Biochemist: The target is a DUF1878 domain-containing protein from Bacillales: MEEQELLDRLDFIEFRQRLLFENNSYARLLFDHEITREQSDRIYDLLDDFRNSIDNGEDVHHGSFEQRIYEIAPHTSGDYHFAESVAKINHERGSYEEVFEHLYGDAPKFQNYINNHNNN

The starting binder is a nanobody, numbered sequentially along its chain: EVQLVESGGGLVQPGGSLTLSCAASGFTFSGLIRAWYRQAPGKKRELVAGIGGLGTALYMDSVKGRFTISRDNAKNSVYLQMNSLRAEDTAVYYCATFVYSGGKLTPVWGQGTLVTVSS

Structure prediction before any mutation:
């Protein structure tokens, strides 16, 4: 076993244990999809990038968001439900709300969710 | 700031045993990954063993079965039990605590403790 492999294995095990302790919907999403701590950090950077694009008045599209998720976590490639869940679950917990709204706010399948969220 | 102090080094005969200790002083979090490294004269510092916050331990092949890493979170300490020592284990042993910085695990080093295995 090489040094970097040993450190990576320890880091992954520790991150998965932290996700189990957090026991929230987002932690569960990351755990179920075997997301590493590095990948999780890059997903937050991606959410920040989209927030900045929105703040600068740039158009954002769910297709490009989904492709960026696949680049970060290649084992999720083609699983657009995972990418949607990243945005939606953060919206549910009050984080990056504008990102979900700009990417998916007009999608018919989310209109019941959006209506319920806005009424509360 | 976290500071690490190793102790327990010394002279020991081949086949002997020795226990190294590493105490952390200052503010630390018990969930951090801890490790032991060693550096023999004229060689690069090399990883020996690592341990997670909840006690999962992994070992490099050169020491597997002979060395045991453990931790005592109440004392902010990590230990290395070295058994069946060989001349090639002669080195300065360094304790490390890993902090997450800039998307990478970054080591904080101790000062080192010398282990000499000689007849």
């Amino acid at each position: 076993m090489e040094e970097q492999e040993l450190l990576d294995r320890l880091d992954f095990i520790e991150f998965r244990q932290r996700l189990l302790f957090e026991n929230n919907s987002y932690a569960r999403l990351l755990f179920d999809h075997e997301i590493t701590r590095e990948q999780s950090d890059r997903i937050y950077d991606l959410l920040d990038d989209f927030r900045n694009s929105i703040d600068n008045g740039e158009d954002v599209h769910h297709g490009s968001f989904e492709q960026r998720i696949y680049e970060i976590a290649p084992h999720t490639s083609g699983d657009y439900h995972f990418a949607e869940s990243v945005a939606k679950i953060n919206h549910e917990r009050g984080s990056y709300e504008e990102v979900f709204e700009h990417l998916y706010g007009d999608a018919p399948k989310f209109q019941n969710y959006i209506n319920n969220h806005n009424n509360n | 700031e976290v500071q690490l102090v190793e102790s327990g080094g010394g002279l020991v005969q081949p086949g002997g045993s020795l226990t190294l200790s590493c105490a952390a002083s200052g503010f630390t979090f018990s969930g951090l990954i801890r490790a032991w490294y060693r550096q023999a004269p004229g060689k690069k510092r090399e990883l020996v063993a690592g341990i997670g916050g909840l006690g999962t331990a992994l070992y490099m092949d050169s020491v597997k079965g002979r060395f045991t890493i453990s931790r005592d979170n109440a004392k902010n300490s990590v230990y290395l039990q070295m058994n069946s020592l060989r001349a090639e284990d002669t080195a300065v042993y360094y304790c490390a605590t890993f902090v997450y910085s800039g998307g990478k695990l970054t080591p904080v080093w101790g000062q080192g403790t010398l282990v000499t295995v000689s007849s």

Structural biologist: Every structure and binding outcome here is predicted, and none comes from measurement.

Biochemist: Does L105Y strengthen the nanobody's hold on the target?

Structural biologist: No, predicted binding stays roughly where it was. Leu105 in CDR3 rests against the target's Asp11. Tyrosine keeps that contact, adds a hydrogen bond to it and reaches target Leu7, while the CDR2 backbone gains hydrogen bonds to target Glu14. These additions bring no clear benefit, so the starting design remains the parent, the best so far.

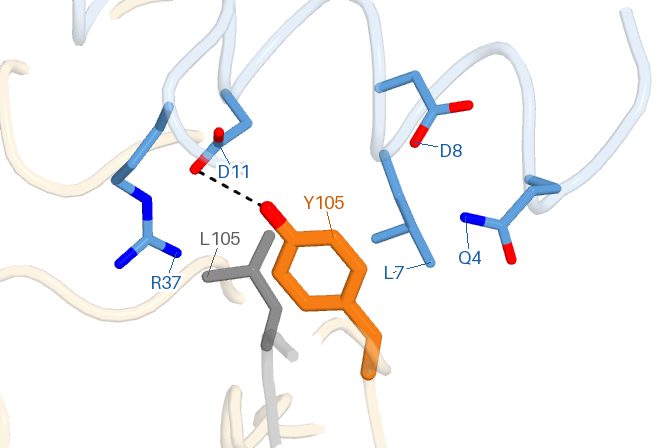
L105Y near target Leu7 and Asp11, with the old side chain gray, the new one orange and target residues blue. These views use one predicted model apiece and draw its polar contacts as dashes; the text counts only contacts that most of the models share.

Biochemist: True or false: relative to the parent, G50I would favor binding.

Structural biologist: False; it is predicted to disfavor binding strongly. Gly50 in CDR2 just grazes the target's Leu6 and Leu10, and with isoleucine no reliable complex emerges. There may be no room for a branched side chain against that helix.

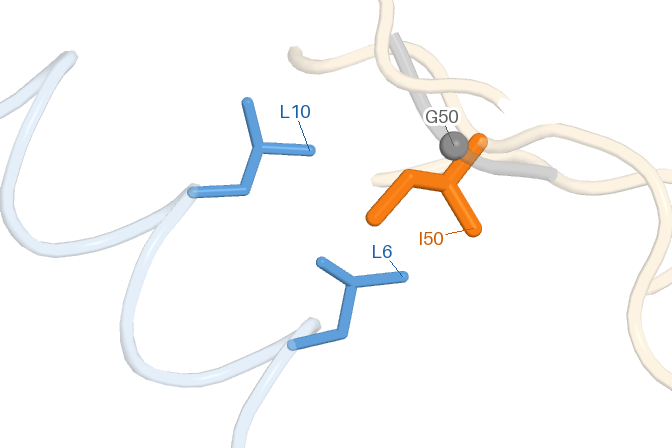
G50I beside target Leu6 and Leu10.

Biochemist: What's I33R likely to do to binding?

Structural biologist: Likely diminish it greatly. Ile33 in CDR1 lies against target Leu10, Asp11 and Glu14, whereas the arginine variant cannot be placed with confidence. The acids might seem to invite a positive charge, but compact, nonpolar packing probably matters more here.

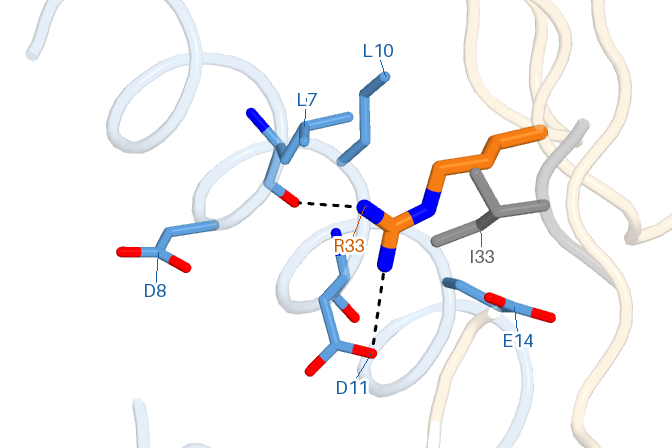
I33R with target Leu10, Asp11 and Glu14.

Biochemist: Is G52N+L54H+Y59M+L105Y predicted to improve on the parent?

Structural biologist: No, it is a step backward. In CDR2, Gly52 only brushes target Leu10 and Glu14; asparagine presses against both and hydrogen-bonds to the target's Leu10 backbone and Gln17. His54 keeps leucine's contact with Gln17 and adds Glu14, while Met59 loses tyrosine's faint touch on target Leu6. The binder's Tyr105 again bonds to Asp11. The richer contacts don't explain the decline, and no single swap can be blamed.

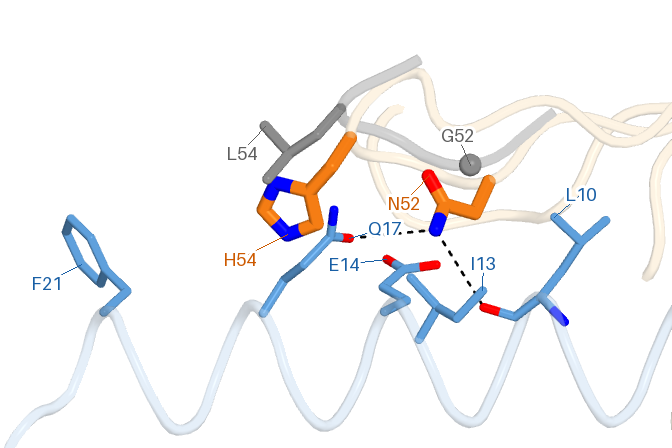
G52N and L54H near target Leu10, Glu14 and Gln17.

Biochemist: Does G53F+T56I+L58N+T106R tighten the hold?

Structural biologist: No, predicted binding gets far weaker. In the parent's CDR2, the Gly53 backbone hydrogen-bonds to target Glu14, Thr56 meets target Ile13, and Leu58 covers target Leu6, Arg9 and Leu10. Thr106 in CDR3 has no stable contact. The variant has no dependable binding mode. Losing glycine's flexibility or leucine's nonpolar surface could be responsible, but the effects aren't separated.

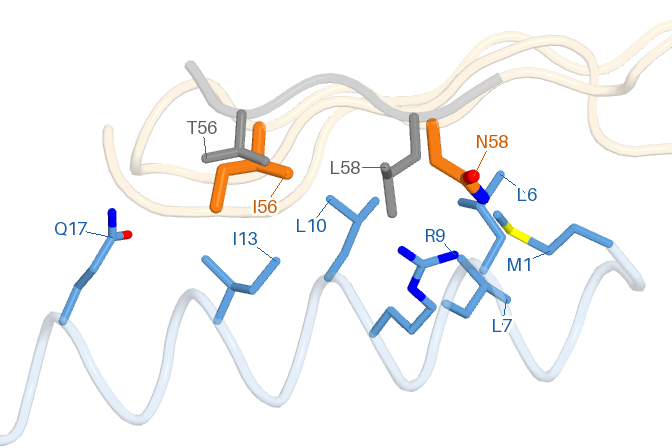
L58N and T56I, laid onto the parent's pose, near target Leu6, Arg9, Leu10 and Ile13.

Biochemist: True or false: I33L+G52E+F98E+L105R would favor binding.

Structural biologist: False; modelled binding is much worse, with no trustworthy placement. In the parent, Ile33 and Gly52 face target Leu10 and Glu14, while CDR3's Phe98 and Leu105 contact target Leu7 and Asp11, respectively. Glutamate at 52 might repel Glu14, and at 98 it could bury a charge against Leu7, though neither is tested alone.

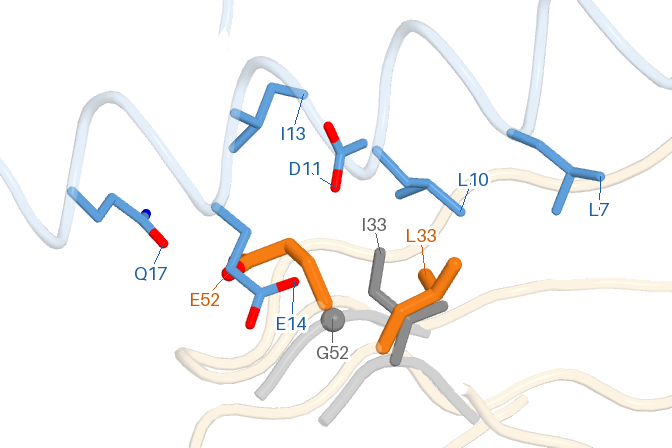
I33L and G52E beside target Leu10, Asp11 and Glu14.

Biochemist: What's T56I likely to do by itself?

Structural biologist: Likely enhance binding. Both residues sit against the target's Ile13. Isoleucine keeps threonine's branched shape but replaces the hydroxyl with hydrocarbon, which plausibly suits that nonpolar neighbor. So a useful swap can be hidden in a poor combination. This variant becomes the parent.

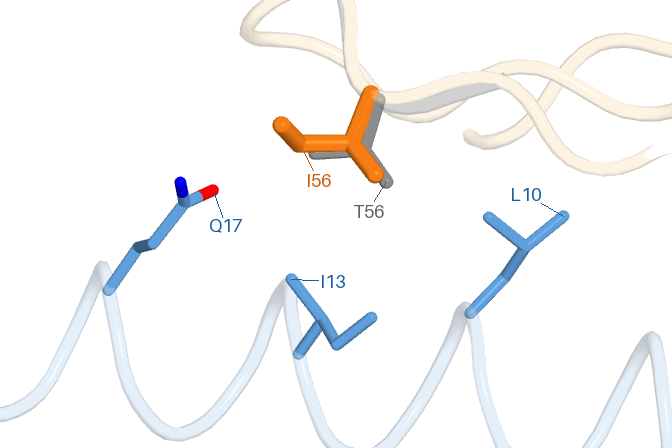
T56I with target Leu10, Ile13 and Gln17.

Biochemist: Is L105I expected to improve on this parent?

Structural biologist: No, it is a large step backward. The binder's Leu105 now touches target Leu7 and Asp11, and isoleucine leaves the complex uncertain. Branching closer to the backbone may fit poorly in this parent, despite the identical size.

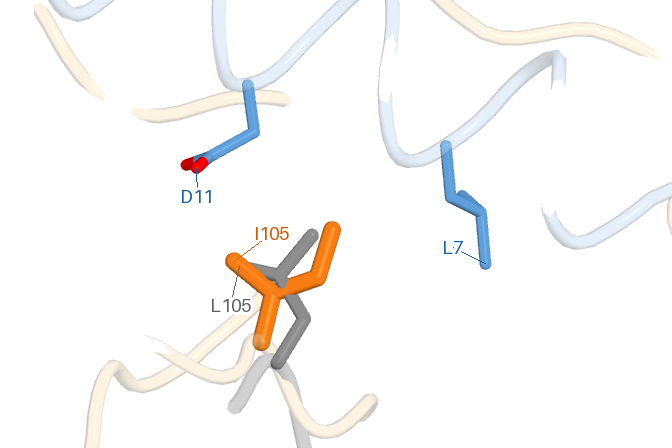
L105I beside target Leu7 and Asp11.

Biochemist: Does R34M+G52L+L54D+T106N strengthen binding?

Structural biologist: Yes, it strengthens predicted binding. Where glycine hardly reached the target, Leu52 nestles against its Leu10, Ile13 and Glu14. Asp54 trades leucine's packing on target Gln17 for a hydrogen bond. Binder positions 34 and 106 make no lasting contact before or after.

Elsewhere, framework Leu47 gains target Leu7, and framework Asp61 bonds to the backbone of target Met1. The binder gives up packing from Ile33 to Asp11 and from Tyr37 to Glu3, plus the Gly53 backbone bond to Glu14. Leu52 filling a nonpolar gap is an appealing explanation, but it isn't isolated. All four swaps pass into the new parent.

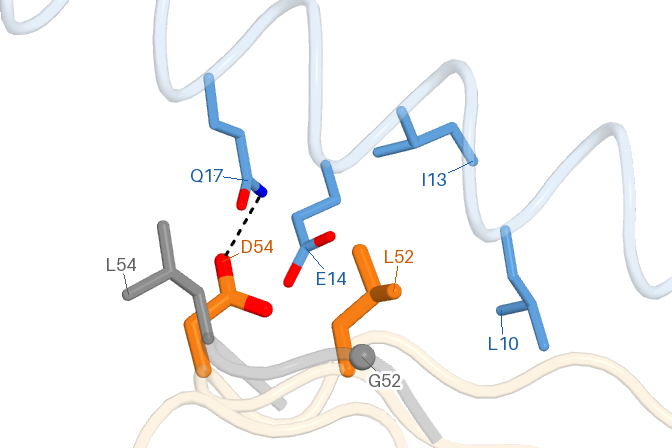
G52L and L54D with target Leu10, Ile13, Glu14 and Gln17.

Biochemist: True or false: L58W would favor binding.

Structural biologist: False; it is expected to disfavor binding heavily. The binder's Leu58 fits against target Leu6, Arg9 and Leu10, and tryptophan yields no convincing complex. Its rings are probably too bulky for that spot.

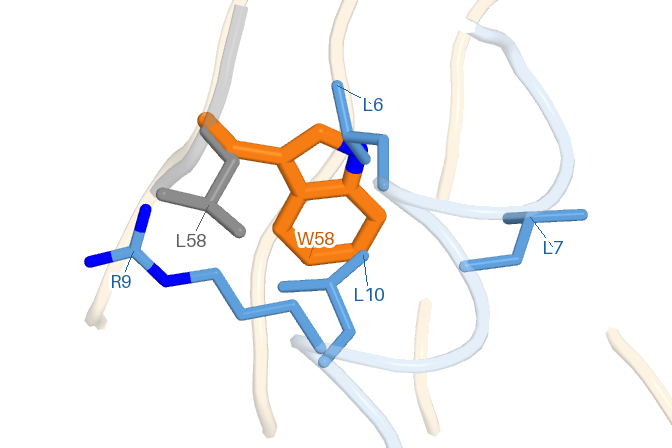
L58W, overlaid on the parent's pose, near target Leu6, Arg9 and Leu10.

Biochemist: What's D54Q likely to do?

Structural biologist: Likely nothing. Glutamine hydrogen-bonds to target Gln17 just as aspartate does, suggesting that this CDR2 position needs no negative charge. The parent keeps Asp54.

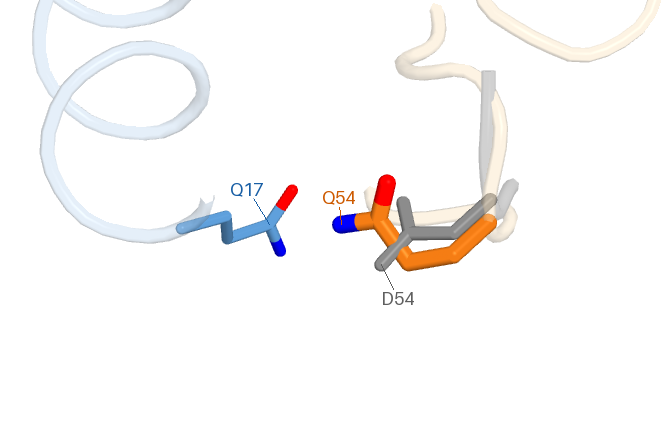
D54Q beside target Gln17.

Biochemist: Is D54R+A57S+F98L+L105I predicted to be an improvement?

Structural biologist: No, a step backward. The binder's Arg54 loses the hydrogen bond to target Gln17 and only skims it. Position 57 in CDR2 has no steady contact either way, while Leu98 and Ile105 preserve packing on target Leu7 and Asp11. Ile105 is a suspect, given its earlier result alone, but the blame could be shared.

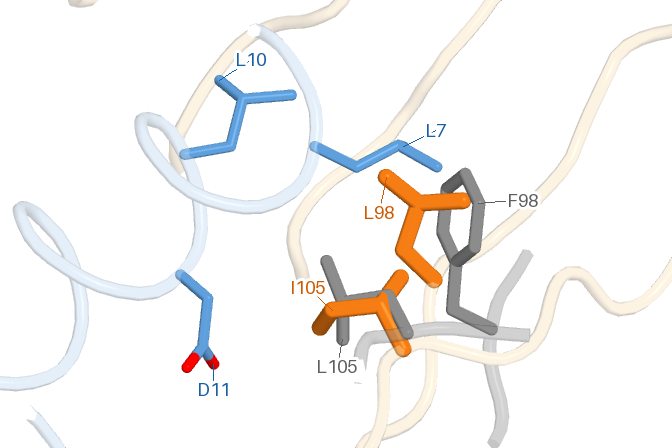
L105I and F98L with target Leu7, Leu10 and Asp11.

Biochemist: Does Y100M give a firmer hold?

Structural biologist: No, computed binding gets much weaker. Tyr100 in CDR3 spans the target's Asp11 and Arg37, and the methionine variant finds no reliable position. A flexible chain may be a poor substitute for a flat ring beside arginine.

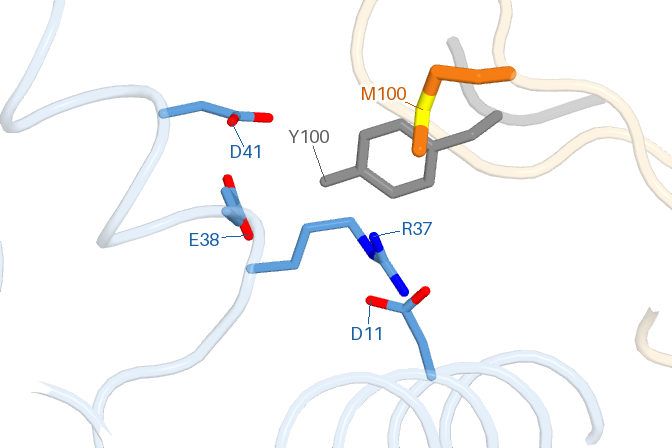
Y100M near target Asp11, Arg37 and Asp41.

Biochemist: True or false: V99P would favor binding.

Structural biologist: False; it is predicted to disfavor binding. Neither residue at this CDR3 position consistently touches the target. The binder's Tyr37 regains packing on Glu3 and its Tyr100 gains a hydrogen bond to target Asp41, but its Ile33 loses Glu14. Proline may act indirectly by constraining the backbone; the contacts don't settle it.

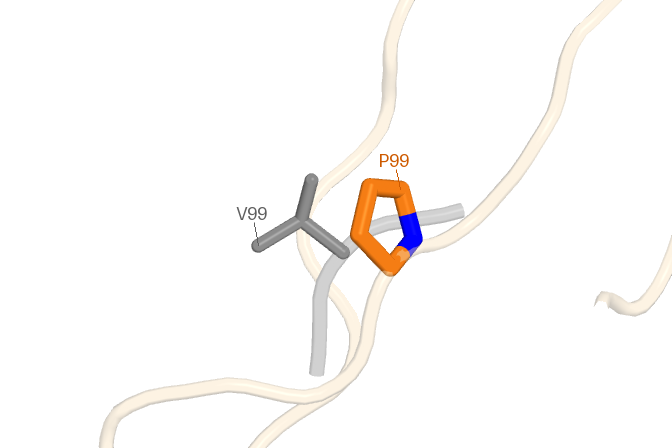
V99P, with no target residue close enough to be drawn.

Biochemist: What's Y100L likely to do to binding?

Structural biologist: Likely diminish it sharply. Leucine still meets target Arg37 but loses tyrosine's contact with target Asp11. Together with methionine, this suggests that hydrophobicity alone can't replace tyrosine's reach, ring or hydroxyl.

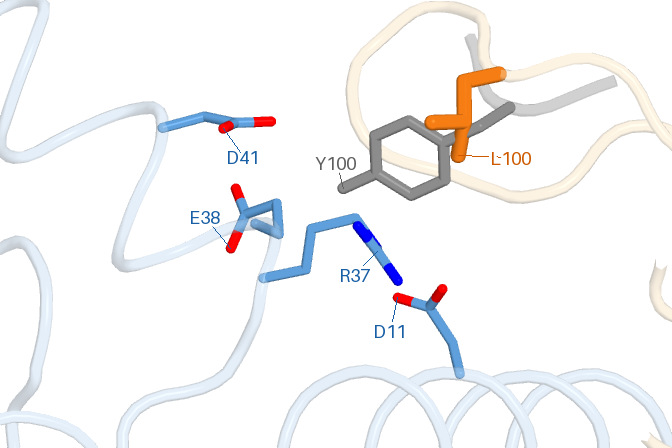
Y100L with target Asp11, Arg37 and Asp41.

Biochemist: Is D54F predicted to beat the parent?

Structural biologist: No, they are roughly equal. Phenylalanine leans on target Gln17 instead of hydrogen-bonding to it, so either kind of contact seems acceptable. The parent is unchanged.

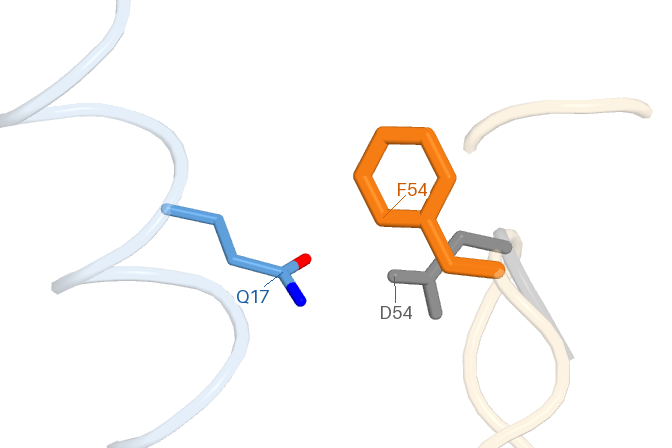
D54F next to target Gln17.

Biochemist: Does I33F strengthen the interaction?

Structural biologist: No, predicted binding gets far weaker. The parent's Ile33 tucks against target Leu10 and Glu14, and phenylalanine leaves no credible arrangement. With arginine also faring badly, space here looks limited, whatever the polarity.

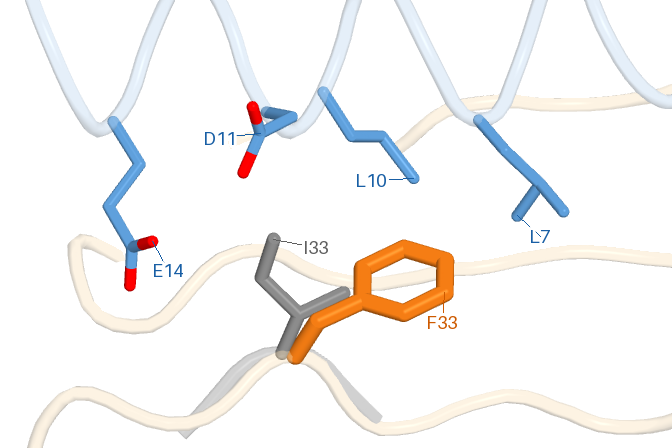
I33F, placed on the parent's pose, near target Leu10, Asp11 and Glu14.

Biochemist: True or false: F98L alone would favor binding.

Structural biologist: True, as predicted. Leucine keeps phenylalanine's contact with target Leu7. The binder's Tyr100 gains a hydrogen bond to target Asp41, and its Leu105 picks up target Leu10 as Ile33 lets go of it. The smaller side chain may let CDR3 settle better, since the Asp41 bond also appears with V99P and is no guarantee. The earlier setback involving F98L presumably reflects the accompanying swaps. This swap is kept.

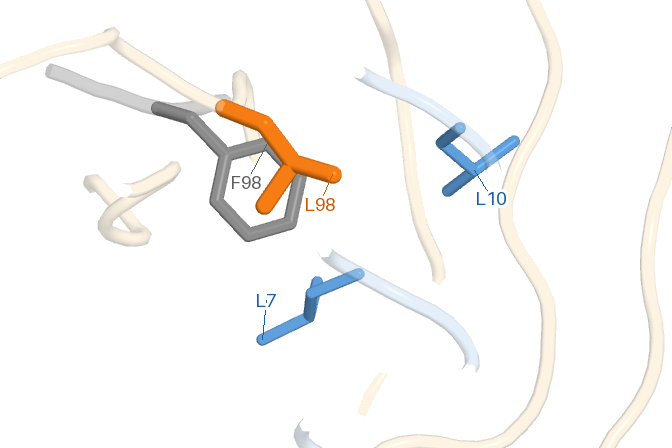
F98L beside target Leu7 and Leu10.

Biochemist: Which design comes out best overall?

Structural biologist: The one carrying R34M+G52L+L54D+T56I+F98L+T106N. It is predicted to bind far better than the start, with a confidently modelled interface: EVQLVESGGGLVQPGGSLTLSCAASGFTFSGLIMAWYRQAPGKKRELVAGILGDGIALYMDSVKGRFTISRDNAKNSVYLQMNSLRAEDTAVYYCATLVYSGGKLNPVWGQGTLVTVSS

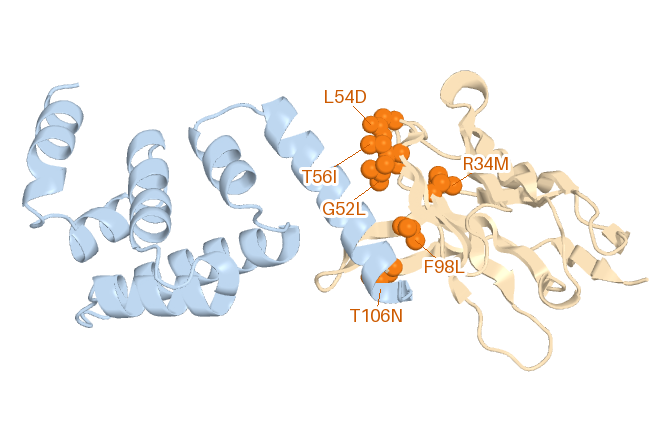
The whole final complex, with the target pale blue, the binder pale orange and side chains that differ from the start as orange spheres.

Biochemist: What does this target want from a binder?

Structural biologist: The predictions favor medium-sized aliphatic side chains along the target's helical stripe of Leu6, Leu7, Leu10 and Ile13. The binder supplies Leu47, Leu52, Ile56, Leu58, Leu98 and Leu105, with Ile33 against target Glu14. Of the retained swaps, only T56I and F98L show a benefit individually.

Around that core, they favor the binder's Tyr100, which contacts target Asp11 and Arg37 and hydrogen-bonds to Asp41. Framework Met60 and Asp61 meet the target's N-terminal end. Binder position 54 accepts aspartate, glutamine or phenylalanine against Gln17, and 105 tolerates tyrosine in the starting design.

They disfavor isoleucine at binder positions 50 or 105, large residues at 33, tryptophan at 58, proline at 99, and methionine or leucine at 100. A close fit in shape appears to count for more than extra bulk or extra hydrogen bonds.